# Tuning a minibinder against the S1 motif of ribosomal protein bS1

The target is an S1 motif domain of small ribosomal subunit protein bS1 from Rhizobium meliloti.

Target sequence: GQVVEGVVKNITDYGAFVDLGGIDGLLHVTDMAWRRVNHPSEILNIGQQVKVQIIRINQETHRISLGMK

The starting design is a helical minibinder of 94 residues: MDYLRIAKLLRKAAKFVKKRGKKKTSKDLKRTAKKLENDPYELDISDMDTLDDAMFLINDYYQAEGKNNKILRIFHKELMPELAKTVKEVERRQ

Predicted structure:
């Protein structure tokens, strides 16, 4: 549930990959807003700094599942 | 969810990443694919981690070479969205 800041690296149909300061996170499209978002580019741009919530951490790979709700 | 189709694509992805030196990821993907073929409700947190790792790896490969690599384009269009949905489904059950 921790909130951190990151920078959007690239955007796909199913979410956005975010750099959290040397650690990668994936922000799923279903976790991005209270309303339906059909594509993450509706609310995100590459290079944008975003506040995201940590949902799950893979301790072995240091990769993180993110949300924005 | 067509879990049999997802499992087939995962086995192709396992072969793909093995050729790039990711032997552990390849073995884990095959294990998860077998669960999808037998009983998708047996997927757990370790399978979520396996699928997430694969998504990060495939995204990195796709961003670097994907427009020029047919198999990476297929993974990007057909596998990655299904993996994202599968991870969220398993997460909801936890």
């Amino acid at each position: 549930g921790q909130v951190v800041e990151g920078v959007v690296k690239n955007i796909t149909d199913y979410g956005a990959f975010v750099d959290l300061g040397g650690i990668d996170g994936l922000l799923h499209v279903t976790d991005m807003a209270w309303r339906r978002v059909n594509h993450p580019s509706e609310i995100l741009n590459i290079g944008q700094q975003v506040k995201v919530q940590i949902i799950r951490i893979n301790q072995e790979t240091h990769r993180i599942s993110l949300g924005m709700k | 969810m067509d879990y049999l189709r997802i499992a087939k694509l995962l086995r192709k992805a396992a072969k793909f990443v093995k050729k790039r030196g990711k032997k552990k990821t390849s073995k884990d993907l095959k294990r998860t694919a077998k669960k999808l073929e037998n009983d998708p409700y047996e997927l757990d947190i370790s399978d979520m981690d396996t699928l997430d790792d694969a998504m990060f790896l495939i995204n990195d490969y796709y961003q670097a070479e994907g427009k020029n690599n047919k198999i990476l384009r297929i993974f990007h269009k057909e596998l990655m969205p299904e993996l994202a949905k599968t991870v969220k489904e398993v997460e909801r059950r936890q």

Every structure and binding effect described here comes from computation, not measurement.

The binder lays its third and fourth helices across the target's strands and neighbouring loops. On helix 3, Phe56 nestles among the target's Phe17, Asp24, Gly25, Leu26 and Arg63, while nearby aspartates pair with target Arg56 and Arg63. On helix 4, Met80, Pro81 and Ala84 meet target Tyr14, and Lys88 pairs with target Asp31.

Each variant is made from the best design so far, called the template, and compared with it.

## F56W

What happens when Phe56 on helix 3 becomes tryptophan?

Result: The variant scores far below the template. Phenylalanine fits between target Phe17, Leu26 and their neighbours, whereas with tryptophan the binder cannot be placed reliably. The larger ring may be too bulky for this site.

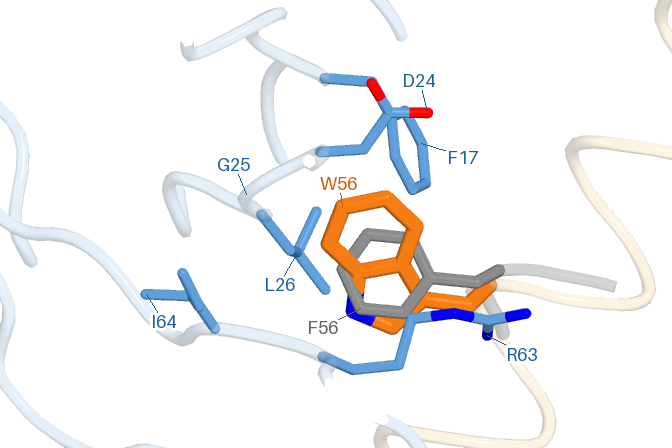
F56W, with the old side chain in gray, the new one in orange, and target residues including Phe17, Leu26 and Arg63 in blue. Throughout, dashed lines are the polar contacts of just the one model drawn; the text counts only contacts that most of the models share.

## D49P/L57F/D60P/K88R

How do two prolines and a phenylalanine in helix 3 fare alongside an arginine in helix 4?

Result: The combination is predicted to be highly damaging. In the template, Asp49 and Lys88 form salt bridges with target Arg56 and Asp31; the variant has no dependable binding geometry. Proline lacks the backbone NH that helices rely on, making it a plausible but unisolated cause.

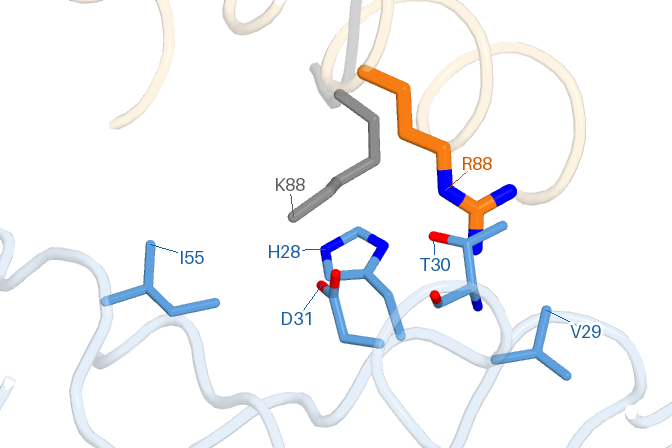
K88R, overlaid on the template's pose, near target His28, Thr30 and Asp31.

## D49Y

What does tyrosine do in place of the binder's Asp49?

Result: It is predicted to be tolerated, and the template stays. Tyrosine gives up the salt bridge to target Arg56 but still touches Arg56 and Asn58, and the backbone of binder Ala84 gains a hydrogen bond to target His28. This particular charge pair appears replaceable.

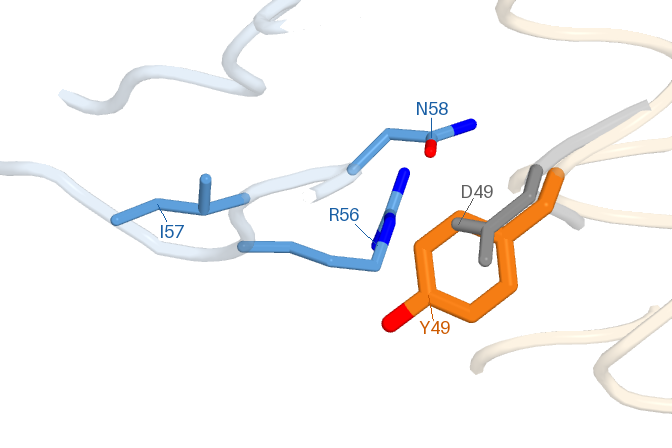
D49Y beside target Arg56, Ile57 and Asn58.

## D49P/D53E/N59R/K88H

What if helix 3 takes proline, glutamate and arginine while helix 4 takes histidine?

Result: This variant underperforms in silico. The original residues make salt bridges to target Arg56, Arg63 and Asp31 and a hydrogen bond to Asn10. The new arrangement is too uncertain to read, and no single substitution can be blamed.

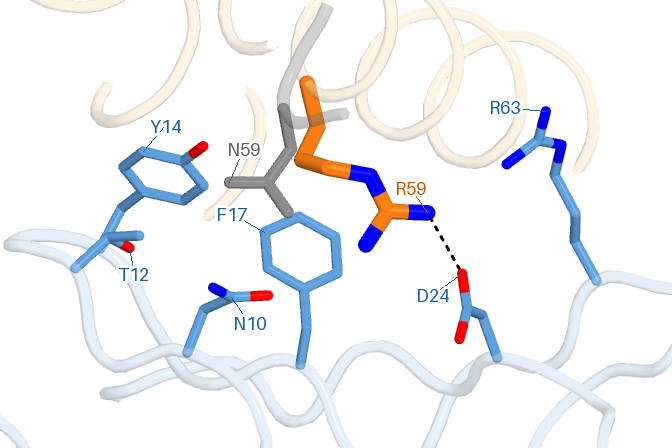
N59R among target Asn10, Thr12, Tyr14 and Phe17.

## M80A

How does trimming Met80 on helix 4 to alanine affect the design?

Result: M80A outperforms the template in silico and is carried forward. Alanine still touches target Tyr14, and binder Asp60 gains a salt bridge to target Arg63. A smaller side chain may let the helix settle more comfortably against the tyrosine.

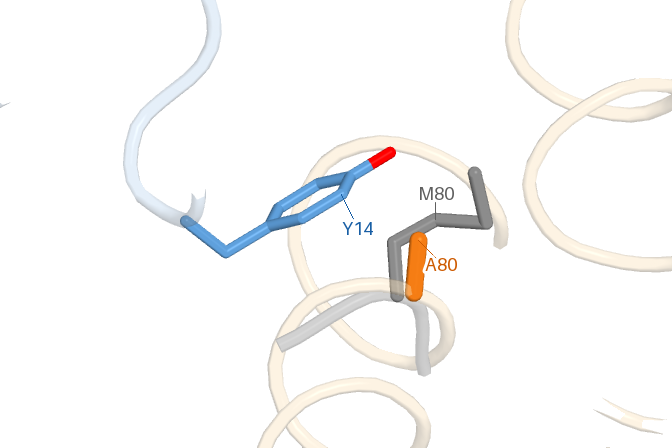
M80A next to target Tyr14.

## M48R

What follows from replacing the binder's Met48 with arginine?

Result: The variant scores level with the template and is not kept. Arginine preserves the contact with target Arg56 but brings like charges together. The binder also loses the contacts of Asp49, Met55 and Asp60 with target Asn58, Tyr14 and Arg63, respectively. The contacts do not explain why this costs nothing evident.

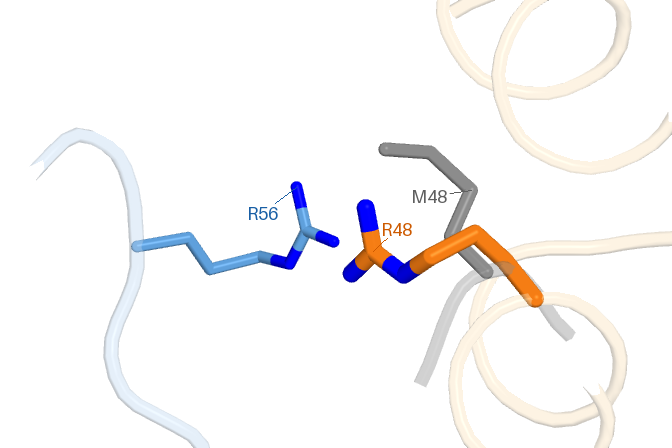
M48R next to target Arg56.

## P81T

What about threonine instead of Pro81 in helix 4?

Result: The substitution is predicted to be severely damaging. Proline rests against target Tyr14, and without it no convincing complex emerges. Its ring may provide both a packing surface and a local helix shape that the interface needs.

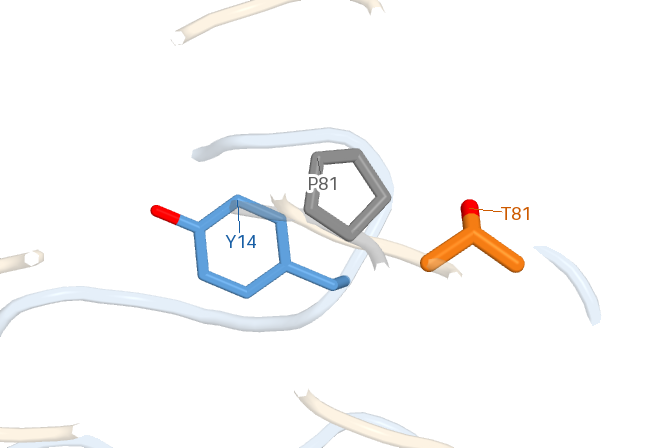
P81T, overlaid on the template's pose, beside target Tyr14.

## D53N

What is the effect of turning the binder's Asp53 into its neutral amide?

Result: The prediction is essentially unchanged, so the template stays. Asparagine keeps the contact with target Thr61 and loses the salt bridge to Arg63, suggesting that aspartate's version of this bridge adds little.

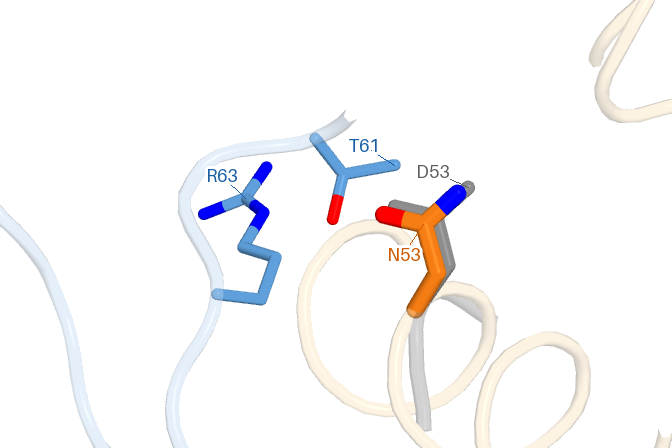
D53N with target Thr61 and Arg63.

## D53E

And if Asp53 becomes the longer acid, glutamate?

Result: D53E scores above the template and joins M80A. Glutamate retains the contact with target Thr61 and the bridge to Arg63, and now also lies against that arginine. The extra methylene probably provides the reach to combine packing with charge pairing.

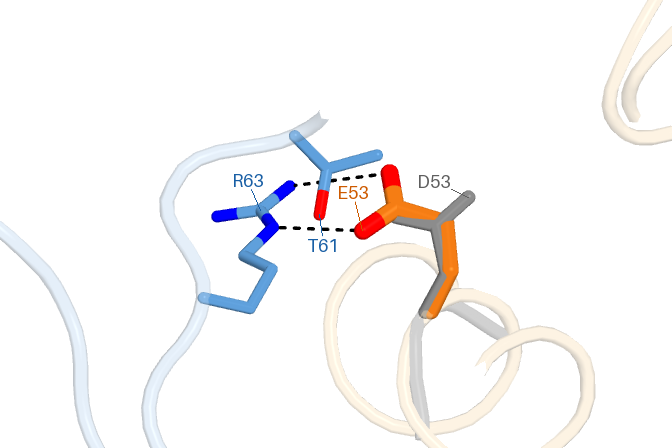
D53E with target Thr61 and Arg63.

## R31K/N59H/D60E/A84F

How does the binder respond to these substitutions across helices 2, 3 and 4?

Result: It underperforms heavily in silico. His59 lacks asparagine's hydrogen bond to target Asn10, and binder Gln63 loses touch with Asn10 too. Glu60 bridges to target Arg63, Phe84 reaches beyond target Tyr14 to His28 and Val29, and position 31 stays off the interface. The lost hydrogen bond or crowding at position 84 could outweigh the added contacts.

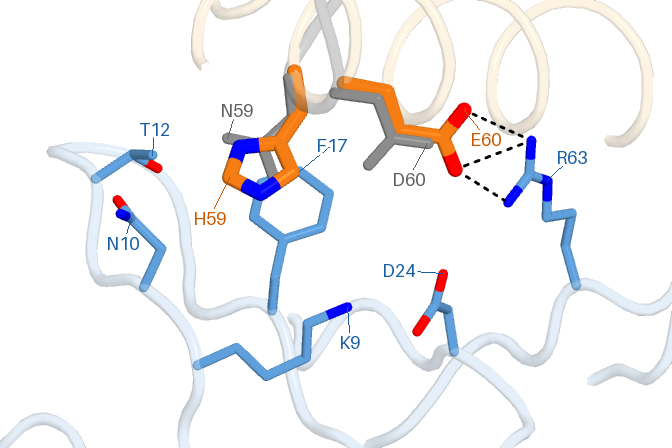
N59H and D60E near target Asn10, Phe17, Asp24 and Arg63.

## D52E/M55L/D60E/E78H

What comes of two longer acids and a leucine on helix 3, plus a histidine on helix 4?

Result: The set is predicted to be advantageous, and all four enter the template. Glu52 keeps the bridge to target Arg56 and adds a hydrogen bond to Ser65. Leu55 touches target Tyr14 as well as methionine's partner Leu26. Binder Glu60 bridges to target Arg63 while remaining near the like-charged Asp24, and position 78 has no lasting target contact either way. Longer reach may help, but the credit cannot be divided.

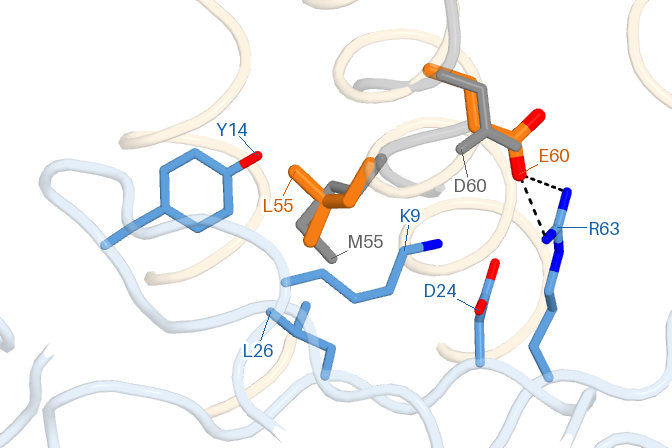
M55L and D60E near target Tyr14, Asp24, Leu26 and Arg63.

## F56W on the current template

How does tryptophan at position 56 fare now that its neighbours have changed?

Result: It scores below the template. Tryptophan meets the same target residues as phenylalanine, but binder Lys24 loses its bridge to target Glu60, and binder Glu53 leaves target Thr61. Although binder Glu60 also moves away from the like charge of target Asp24, the bigger ring seems to disturb the overall fit.

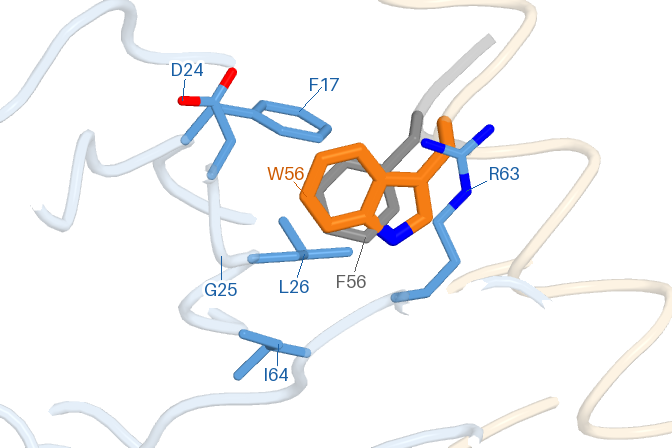
F56W among target Phe17, Asp24, Gly25, Leu26 and Arg63.

## N59F

What if the binder's polar Asn59 becomes phenylalanine?

Result: N59F is predicted to be damaging. The ring touches target Asn10 and Phe17 but cannot make asparagine's hydrogen bond. Binder Gln63 switches from packing to hydrogen bonding with Asn10, while binder His76 loses target Thr12. A compact polar side chain appears to suit this spot better.

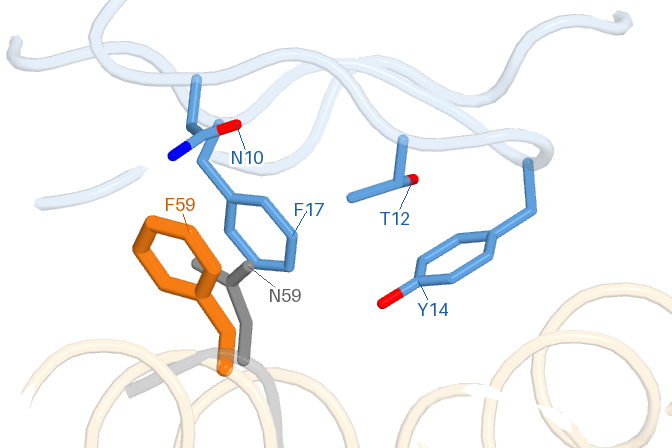
N59F near target Asn10, Thr12, Tyr14 and Phe17.

## K24R

Does it matter whether lysine or arginine occupies position 24 on helix 2?

Result: The two score about alike, and lysine stays. Lysine makes a salt bridge with the target's Glu60, which arginine only grazes, so this pairing probably contributes little.

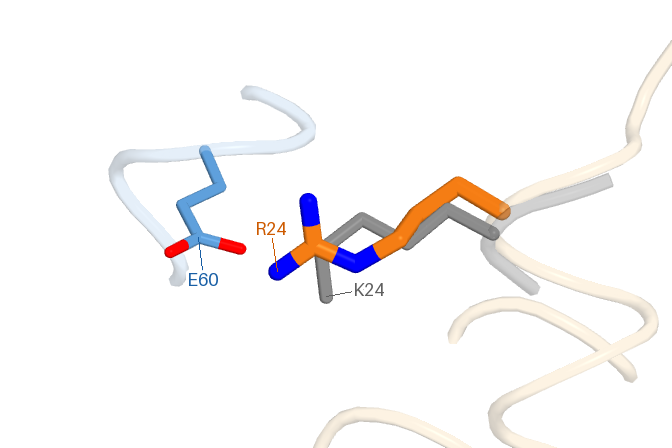
K24R beside target Glu60.

## R5K/K22Y/A84F/K88S

What do phenylalanine and serine on helix 4 do alongside substitutions in helix 1 and a loop?

Result: Together they score far below the template. Positions 5 and 22 remain off the interface. Phe84 adds target His28 to its Tyr14 contact, but Ser88 hardly reaches His28 and loses the bridge to target Asp31. Binder Glu91 also loses its bridge to target Arg56. Both variants containing A84F fare very poorly, though neither isolates it.

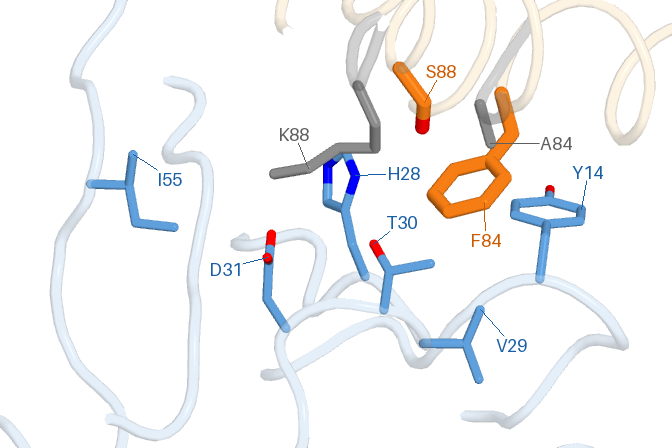
A84F and K88S near target Tyr14, His28 and Asp31.

## L57F

How does phenylalanine compare with Leu57 on helix 3?

Result: It underperforms in silico. Leucine just brushes target Arg63, while phenylalanine makes no consistent target contact and binder Glu53 stops lying against Arg63. The effect may be indirect, through a shift in neighbouring side chains.

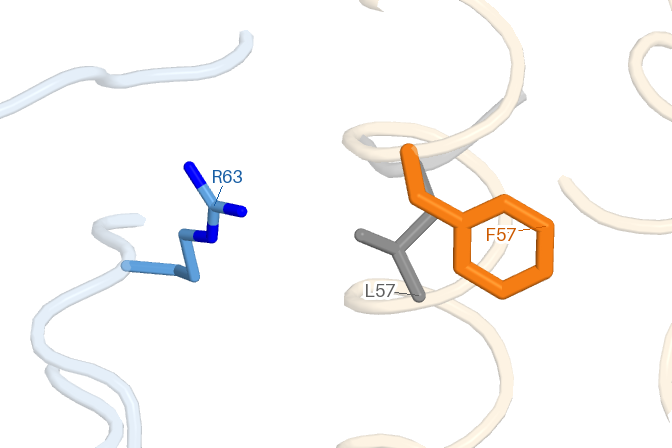
L57F near target Arg63.

## A80M

What happens when methionine returns to binder position 80?

Result: The reversal scores below the template. Both residues touch target Tyr14, but with methionine, binder His76 loses target Thr12. This agrees with the earlier preference for alanine.

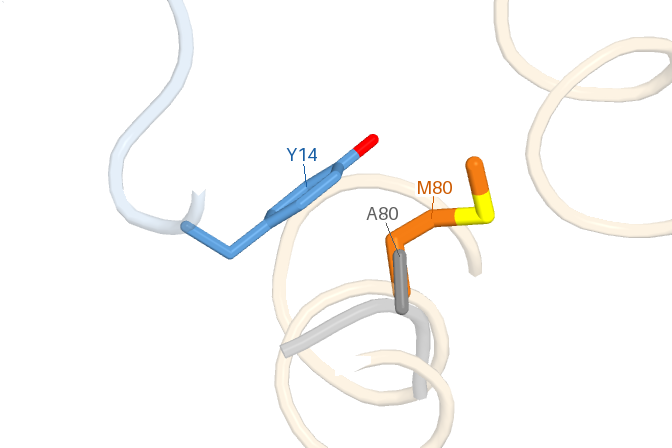
A80M next to target Tyr14.

## A80L

How does leucine fare in place of Ala80?

Result: It is predicted to be strongly damaging. The contact with target Tyr14 persists and binder Asp49 gains a hydrogen bond to target Asn58, but binder Glu53 and His76 lose their packing against target Arg63 and Thr12. Branched leucine may be even harder to accommodate than flexible methionine.

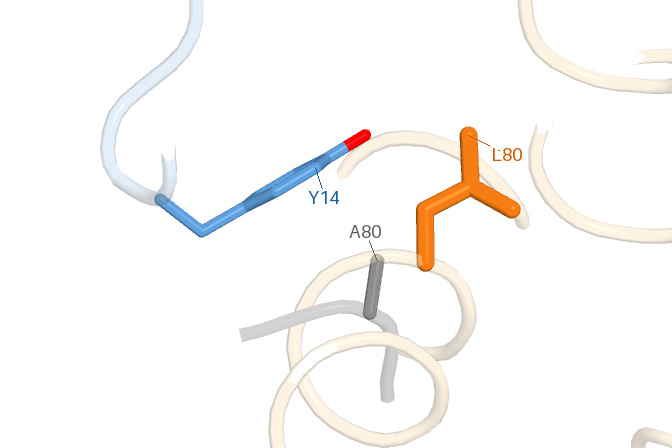
A80L next to target Tyr14.

## The resulting design: D52E/D53E/M55L/D60E/E78H/M80A

The best design carries these six substitutions and scores far above the starting design, with a confidently predicted interface.

Final sequence: MDYLRIAKLLRKAAKFVKKRGKKKTSKDLKRTAKKLENDPYELDISDMDTLEEALFLINEYYQAEGKNNKILRIFHKHLAPELAKTVKEVERRQ

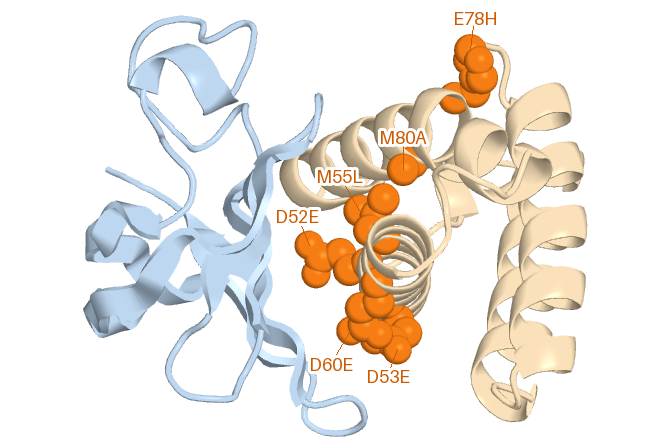
The final complex, with the target in pale blue, the binder in pale orange and side chains that differ from the start as orange spheres.

## What this target wants from a binder

On helix 3, the predictions favor phenylalanine at position 56, against target Phe17 and Leu26, and asparagine at 59, hydrogen bonding to target Asn10. Acids around them should face target Arg56 and Arg63. Glutamate at 53 is favored on its own, while glutamates at 52 and 60 and leucine at 55 are supported only as part of a group. The salt bridges from binder positions 24 and 49 appear negotiable.

On helix 4, the predictions favor compact residues around target Tyr14: alanine at 80, proline at 81 and, less certainly, alanine at 84, with Lys88 reaching target Asp31.

They disfavor tryptophan at 56, phenylalanine at 57 or 59, methionine or leucine at 80, and threonine at 81. New prolines in helix 3 and phenylalanine at 84 are also suspect, though seen only in combinations. Overall, the modelled interface favors a close fit and well-placed acids over added bulk.